Fitting a minibinder to a Sphingomonas polyhydroxyalkanoic acid system protein

How does a small helical protein cover an oily surface that also carries charges? Burying nonpolar side chains is favorable, but taking water away from a charged group is costly unless that group finds a partner. This was the problem posed by a polyhydroxyalkanoic acid system protein from Sphingomonas, whose site mixed leucines, isoleucines and phenylalanines with lysine, arginine and glutamate.

The target sequence was: MGTPISLDIPHSLGKEAVRQRLDGGIQRITEKIPGGGAVQHRWDGDTMHFTVSAMGQTIASTATVFADKVHAVVDLPAFLGLFANQVKAAIEKEAPKLLK

The starting binder, 83 residues long, was: PRGGSFNFFFKLLYLLAFATIAKYYYRRFLRRRYSEEEEEEFLELMRELFEELIEELEEGDDEEAIEELLERFERKLERFLAA

Structure prediction before any mutation:
């Protein structure tokens, strides 16, 4: 029921280093969730599942770690689909800095 | 250099937090009786709020400013639904 954002973010750090950066970053934002919100994350092999829940609503995303890239999918609500390109552009601008 | 990684995850948090807030209010809007014109006004309000959030996140000024912005968004959405 959403318009997923899908993108590939290249890296040359190796799978283990990328996995640790993603895991550490997600754990830090989990500690800072505003009242009433919840973040759950878990790994299934090389894929991290990340959900944000608040006010009875859930937004799901995944990041799959490959040797030379991370494939990210963010499932935005359909009515925000008009802004999917703007969100994708922001991630594309900032995410490579994370993986260098 | 040290701020880049940390800022990305905090920006991601706030984008997703807005998405959950927006989803909650949109679902409340859909449960009420509404006209096509009211739906267009609601979606336009959401567009304006999202653009304000994106602008604030690109400036990266401070987290308190973003949290105050989200609280203002909630008040605007509550007011819209109460009318």
């Amino acid at each position: 029921m959403g318009t997923p954002i899908s993108l590939d973010i290249p890296h040359s750090l190796g799978k283990e280093a990328v996995r640790q950066r993603l895991d550490g970053g997600i754990q830090r934002i989990t500690e800072k969730i505003p009242g009433g919100g919840a973040v759950q994350h878990r790994w299934d092999g090389d894929t991290m599942h990340f959900t944000v829940s608040a006010m009875g609503q859930t937004i799901a995303s995944t990041a799959t770690v490959f040797a030379d890239k991370v494939h990210a999918v963010v499932d935005l609500p359909a009515f925000l689909g008009l802004f999917a390109n703007q969100v994708k552009a922001a991630i594309e601008k900032e995410a490579p800095k994370l993986l260098k | 250099p040290r701020g880049g990684s940390f800022n990305f995850f905090f920006k991601l948090l706030y984008l997703l937090a807005f998405a959950t807030i927006a989803k909650y209010y949109y679902r409340r809007f859909l449960r009420r009786r509404y006209s096509e014109e009211e739906e267009e006004e609601f979606l336009e309000l959401m567009r304006e709020l999202f653009e304000e959030l994106i602008e604030e996140l690109e400036e990266g000024d401070d987290e308190e400013a973003i949290e105050e912005l989200l609280e203002r968004f909630e008040r605007k959405l509550e007011r819209f639904l109460a009318a």

All structures and outcomes here came from computational prediction, and real binding may differ.

At the start, the binder's first helix made most of the contacts. Its F8 and F9 lay against the target's helices, while its L16 and T20 rested on the target's strands. The second helix reached target F79, F83 and V87. Each round made replacements in the binder and compared the result with the reference, the best design up to that point.

1. With F18V and K23T in the first helix and E51M in the second, predicted binding was about the same. Threonine 23 still lay against target Q57 and P77 but lost the lysine's hydrogen bond to the backbone of target T58. Binder positions 18 and 51 remained marginal. The binder shifted, trading some contacts for others, and the starting design remained the reference.

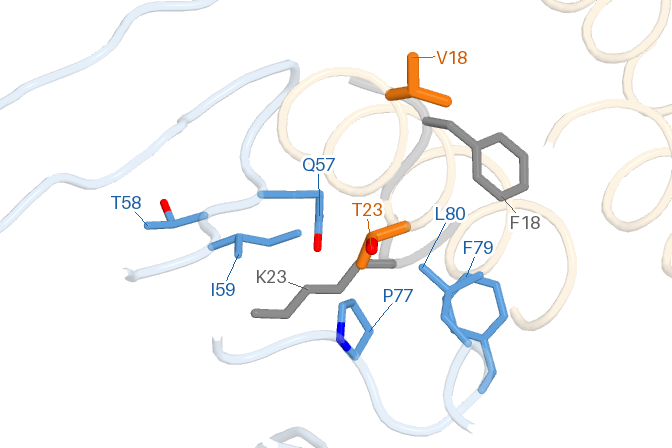
K23T and F18V near target Q57, T58, P77 and L80, with old side chains gray, new ones orange and target residues blue. These views use one predicted model apiece and draw its polar contacts as dashes; the text counts only contacts that most of the models share.

2. Y26K in the first helix, with R47F and F50L in the second, made predicted binding far weaker. The original side chains had covered target F79, F83 and V87, whereas the variant could not be placed reliably. Losing two aromatic rings from that hydrophobic patch may have mattered, although no single replacement could be blamed. None was kept.

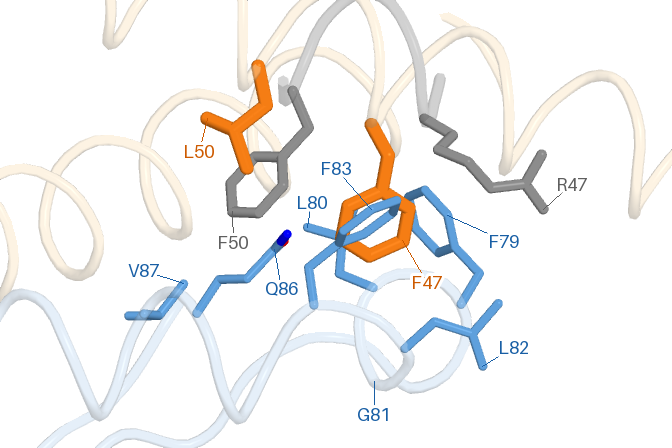
F50L and R47F near target F79, F83 and V87, with the variant laid onto the earlier design's pose.

3. The variant carrying S5W, A22L and R47Y was predicted to bind about as well as the reference, which stayed. In the opening loop, W5 reached target L13, V18, R21, L22 and L99. Binder L22 added target L80, and Y47 formed a hydrogen bond to the backbone of target F79. Contacts made by binder F8, F9 and A19 were lost, perhaps offsetting the extra coverage.

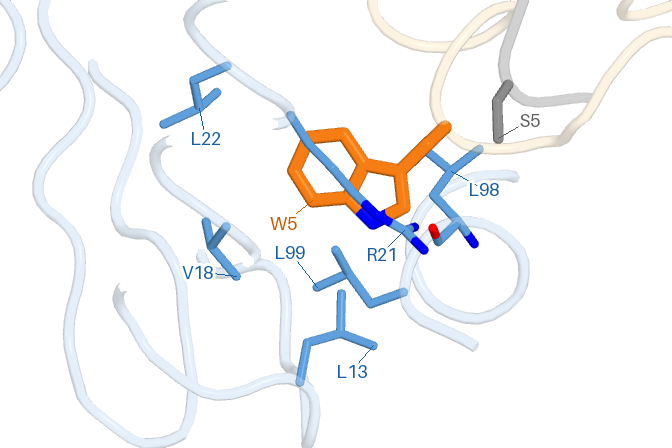
S5W among target L13, V18, R21, L22, L98 and L99.

4. R2N, K11M and T20G gave stronger predicted binding, and all were carried forward. Binder K11 had lacked a stable partner, but methionine settled against target A90, I91 and E94, plausibly because a flexible nonpolar chain suited that helical face. Glycine 20 gave up the threonine's contacts with target V52 and I59, and the binder shifted. Loop position 2 stayed unengaged. The individual contributions could not be separated.

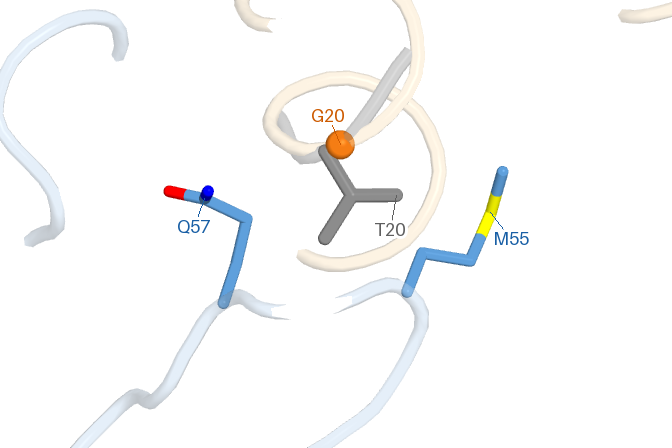
T20G near target M55 and Q57, with the old binder laid onto the new pose.

5. K23D reversed a charge on the first helix, and the design was predicted to bind more tightly, becoming the reference. Both lysine and aspartate only grazed target Q57 and F79, so local contacts did not explain the gain. Farther away, E63 in the binder's third helix came against target K32.

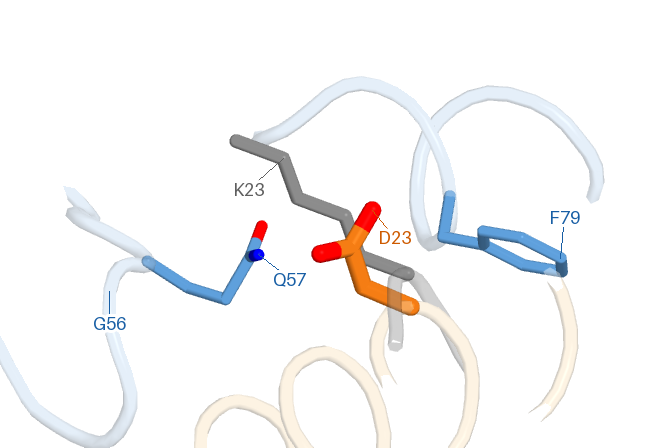
K23D beside target G56, Q57 and F79.

6. F6L, in the opening loop, left predicted binding essentially unchanged and was not adopted. The phenylalanine had made no lasting contact, while leucine leaned on target R28. Touching a flexible charged side chain from a loop may have been worth little.

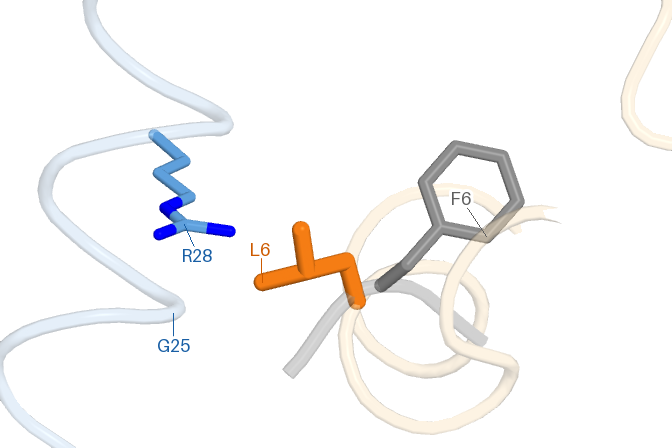
F6L near target G25 and R28.

7. F8V, L16D and A19V, all in the first helix, weakened predicted binding and were set aside. Binder L16 had spread across target V52, S53, A54, Q57, T58 and I59. Aspartate retained V52 and I59 and hydrogen-bonded to target S61, which may not have repaid the cost of placing a charge among nonpolar groups. The binder also moved, and both valines found new partners, so the cause remained uncertain.

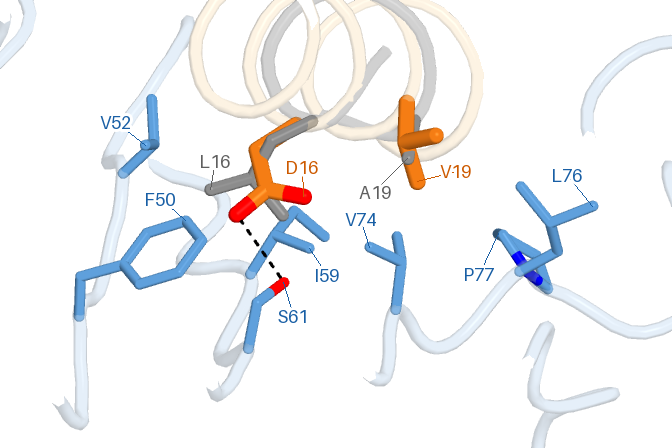
L16D and A19V near target V52, I59, S61 and P77, with the old binder laid onto the new pose.

8. With N7D, F8V and L16A, the design was predicted to bind worse, and the reference held. Loop residue D7 formed a salt bridge with target R21, V8 left target I91, and A16 covered only target V52 and I59. As the binder shifted, its F9 lost target G25, I26 and I29. The salt bridge may have favored a poorer position for that ring.

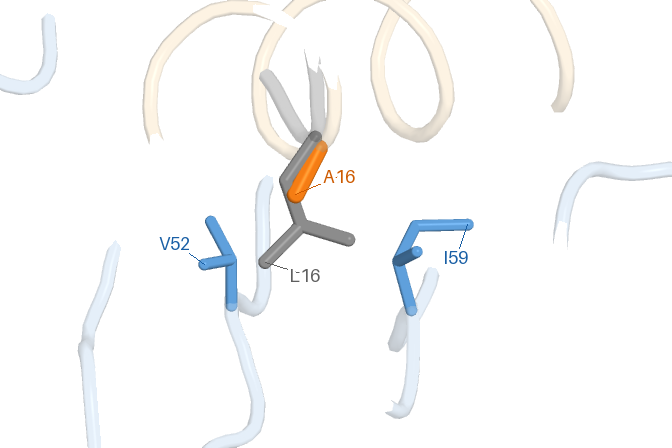
L16A beside target V52 and I59, with the old binder laid onto the new pose.

9. G20K alone made predicted binding weaker, so glycine stayed. It had brushed target M55 and Q57, whereas lysine pressed against M55, and binder L16 lost target S53. A long charged side chain probably fitted poorly where the first helix passed this nonpolar loop residue.

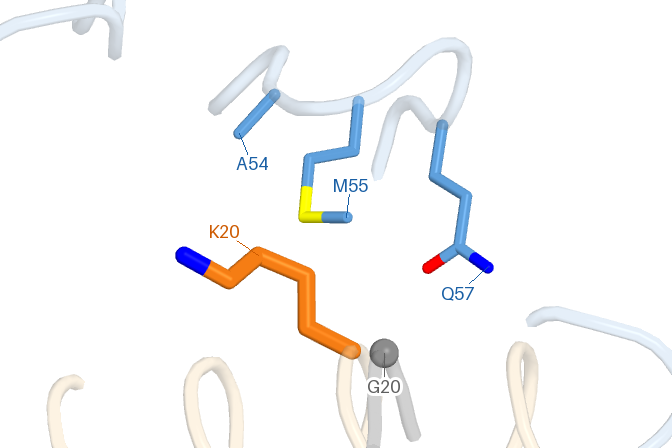
G20K near target A54, M55 and Q57.

10. The L16M variant was predicted to bind more weakly and was dropped. Methionine preserved much of the leucine's footprint on the target's strands but lost target A54 and T58. Both side chains are hydrophobic, so the difference presumably lay in shape or in methionine's greater flexibility.

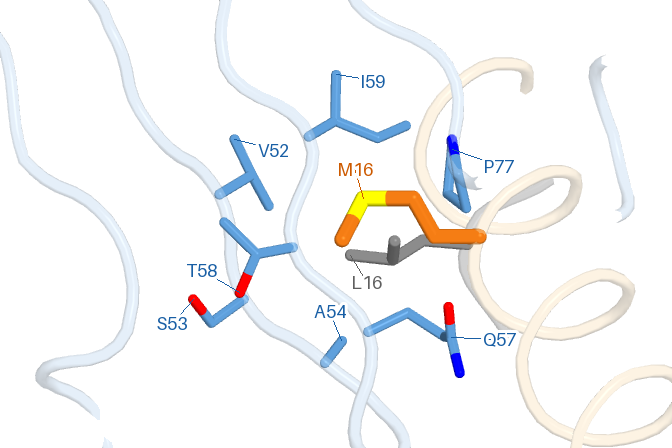
L16M against target V52, S53, A54, Q57, T58 and I59.

11. F9Y added a hydroxyl group, and predicted binding stayed level. The ring remained against target G25, I26, I29 and F50, and tyrosine hydrogen-bonded to the backbone of target L22. It lost target L98, however, and binder E63 lost its salt bridge to target K32. The pocket seemed to tolerate a polar group that had a partner, but phenylalanine was retained.

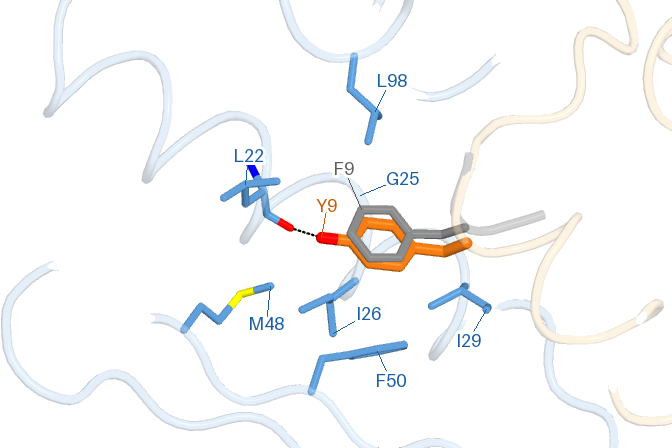
F9Y among target L22, G25, I26, I29, F50 and L98.

12. F8V on its own strengthened predicted binding and entered the reference. Phenylalanine had touched target I91 and A95, while valine sat against E94 and A95. Binder N7 gained a hydrogen bond to the backbone of target G25, and binder F9 reached target M48, suggesting that the smaller residue let its neighbors settle. The losses in rounds 7 and 8 therefore probably arose from the accompanying replacements or from the combinations.

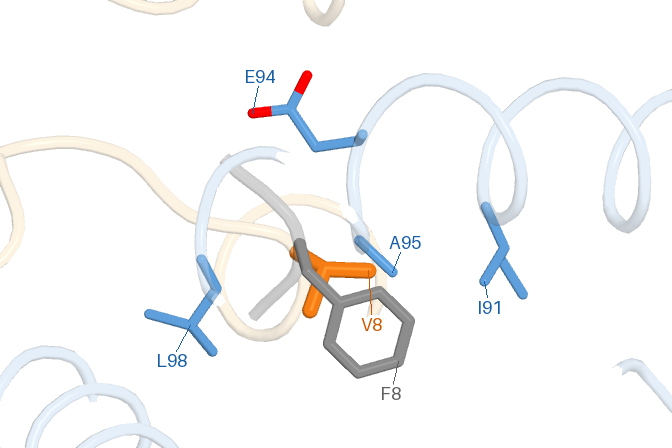
F8V beside target I91, E94, A95 and L98.

13. After F9L, predicted binding was far weaker, and the replacement was discarded. Phenylalanine had occupied a pocket lined by target L22, G25, I26, I29, M48, F50 and L98. Leucine met only target V18 in a shifted pose, and the hydrogen bond from binder N7 disappeared. Given that tyrosine had been tolerated, this pocket appeared to need a broad aromatic ring.

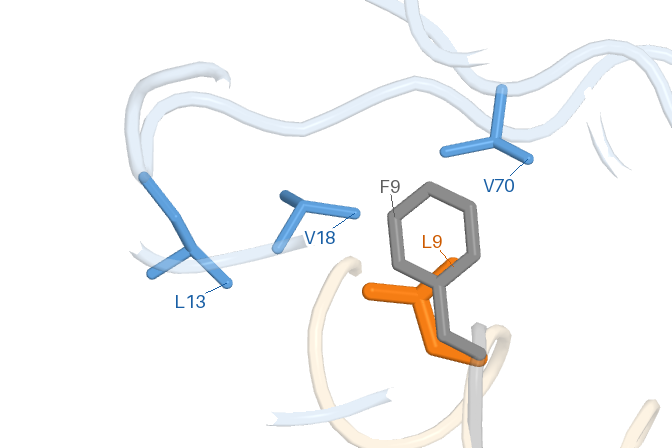
F9L near target L13, V18 and V70, with the old binder laid onto the new pose.

14. A first helix bearing F10N, Y14K and L15I gave a design predicted to bind far worse. Binder F10 had lain across target R28, I29 and K32, but asparagine met only E31. Binder K14 formed a salt bridge with that same glutamate, and position 15 moved from target L80 to V87 as the pose changed. The new polar contacts may have been a poor substitute for the ring's packing. Nothing was carried forward.

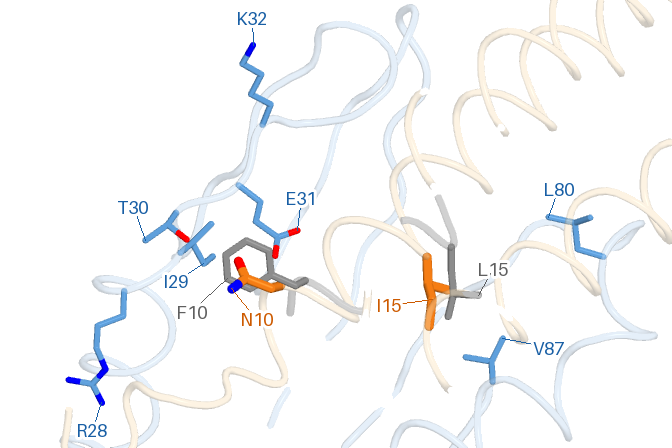
F10N and L15I near target R28, I29, E31, K32, L80 and V87.

15. I21V, A22L and E51L together made predicted binding much weaker, leaving the reference in place. Binder I21 had skimmed target M55, A22 had rested on target F79, and E51 had lacked a consistent partner. No dependable pose emerged for the variant, so contacts could not explain the loss. A22L had been tolerated in round 3, though with different companions and an earlier reference.

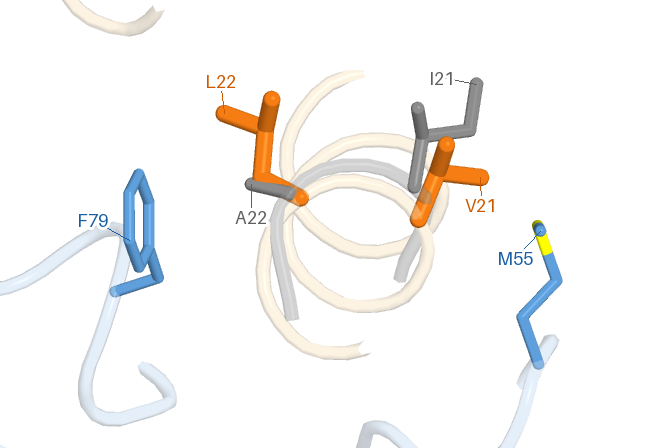
I21V and A22L near target M55 and F79, with the variant laid onto the earlier design's pose.

16. A22G made no appreciable difference to predicted binding and was not kept in this round. Removing the methyl group loosened contact with target F79. Meanwhile, binder F18 gained target F83 and binder L15 lost target L80. The alanine's contact thus seemed dispensable.

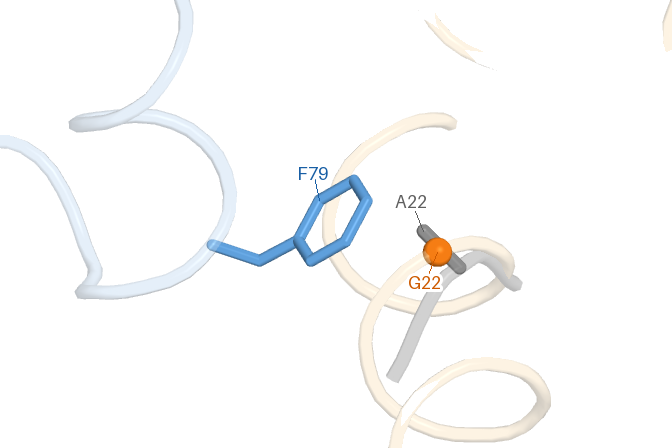
A22G beside target F79.

17. Combining P1N, L16A and A22G produced a design predicted to bind better, and it became the reference. Binder N1 and G22 only brushed target K97 and F79, respectively. Alanine 16 kept just target I59, but binder L13, A17 and F18 gained target V52, M55 and L80, in that order. Smaller side chains may have let the helix redistribute its packing. Since L16A had also been part of the loss in round 8, any benefit from it could have depended on context.

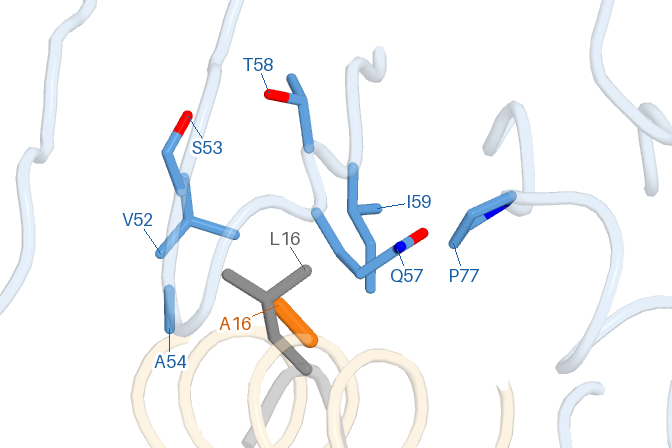
L16A near target V52, S53, A54, Q57, T58 and I59.

18. E51N removed a charge from the second helix, with predicted binding much as before. Neither side chain engaged the target consistently, which probably accounted for the indifference, although binder R47 picked up target F83. The reference kept its glutamate.

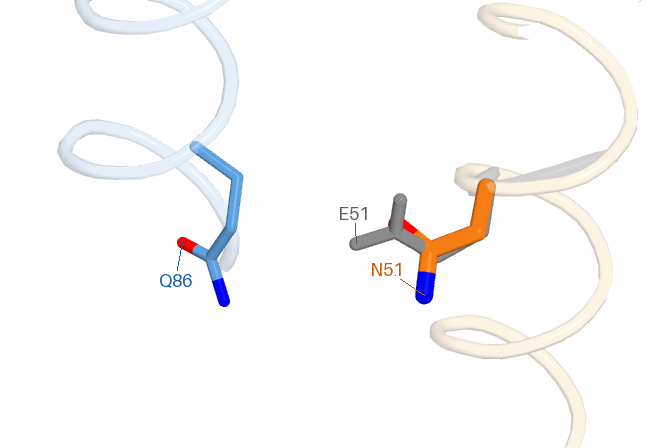
E51N near target Q86.

19. With F9E, the binder was predicted to bind more weakly, and phenylalanine stayed. Glutamate still touched target G25 and F50 but lost L22, I26, M48 and L98, while binder N7 lost its hydrogen bond to the target's backbone. A carboxylate probably filled this oily pocket poorly and was costly to remove from water.

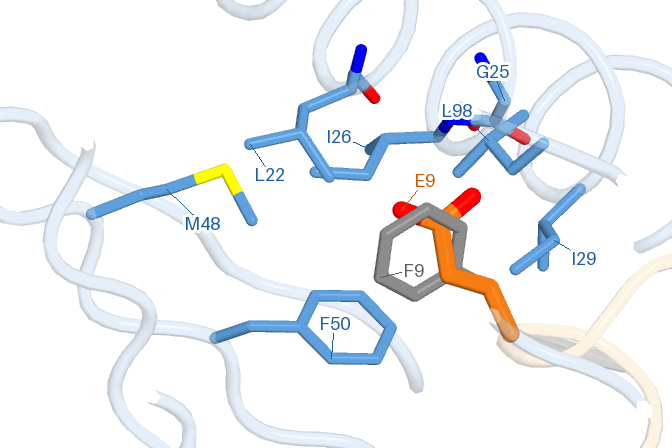
F9E among target L22, G25, I26, M48, F50 and L98.

The best design overall came from round 17 and carried P1N, R2N, F8V, K11M, L16A, T20G, A22G and K23D. It was predicted to bind far better than the starting design, with a confidently modelled interface.

Its sequence was: NNGGSFNVFFMLLYLAAFAGIGDYYYRRFLRRRYSEEEEEEFLELMRELFEELIEELEEGDDEEAIEELLERFERKLERFLAA

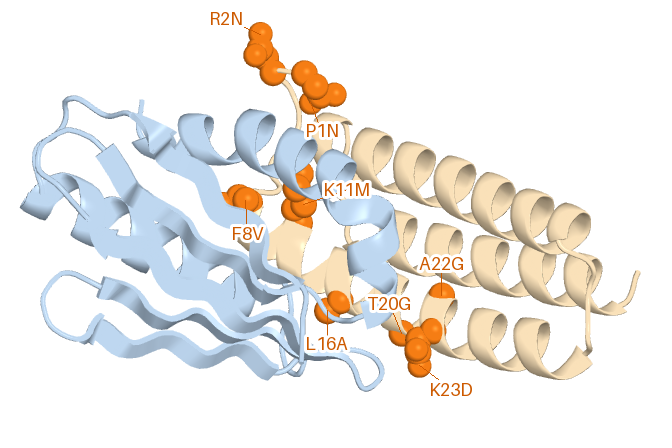
The whole final complex, with the target pale blue, the binder pale orange and side chains that differ from the start shown as orange spheres.

What, then, did this target want? Most clearly, the predictions favored an aromatic ring at binder position 9, in the pocket around target L22, I26, M48 and F50. Phenylalanine and tyrosine served about equally. Beside it, they preferred valine to phenylalanine at position 8, with binder N7 bonded to the backbone of target G25. The best design also placed F10 against target I29 and K32, and M11 against target A90 and I91, although neither position was tested alone.

Farther along the first helix, the favored combination had small residues at 16, 20 and 22, each introduced alongside other replacements, and aspartate in place of lysine at 23. Binder Y26, M46 and F50 supplied nonpolar cover for target F79 and V87, while binder E58 and E63 formed salt bridges with target K93 and K32.

The predictions argued against leucine or glutamate at binder position 9, methionine at 16 and lysine at 20. Less directly, they disfavored a charge at 16 and combinations that removed the rings at 10, 26 and 50. A new hydrogen bond or salt bridge was no assurance of stronger predicted binding when hydrophobic packing was lost along with it.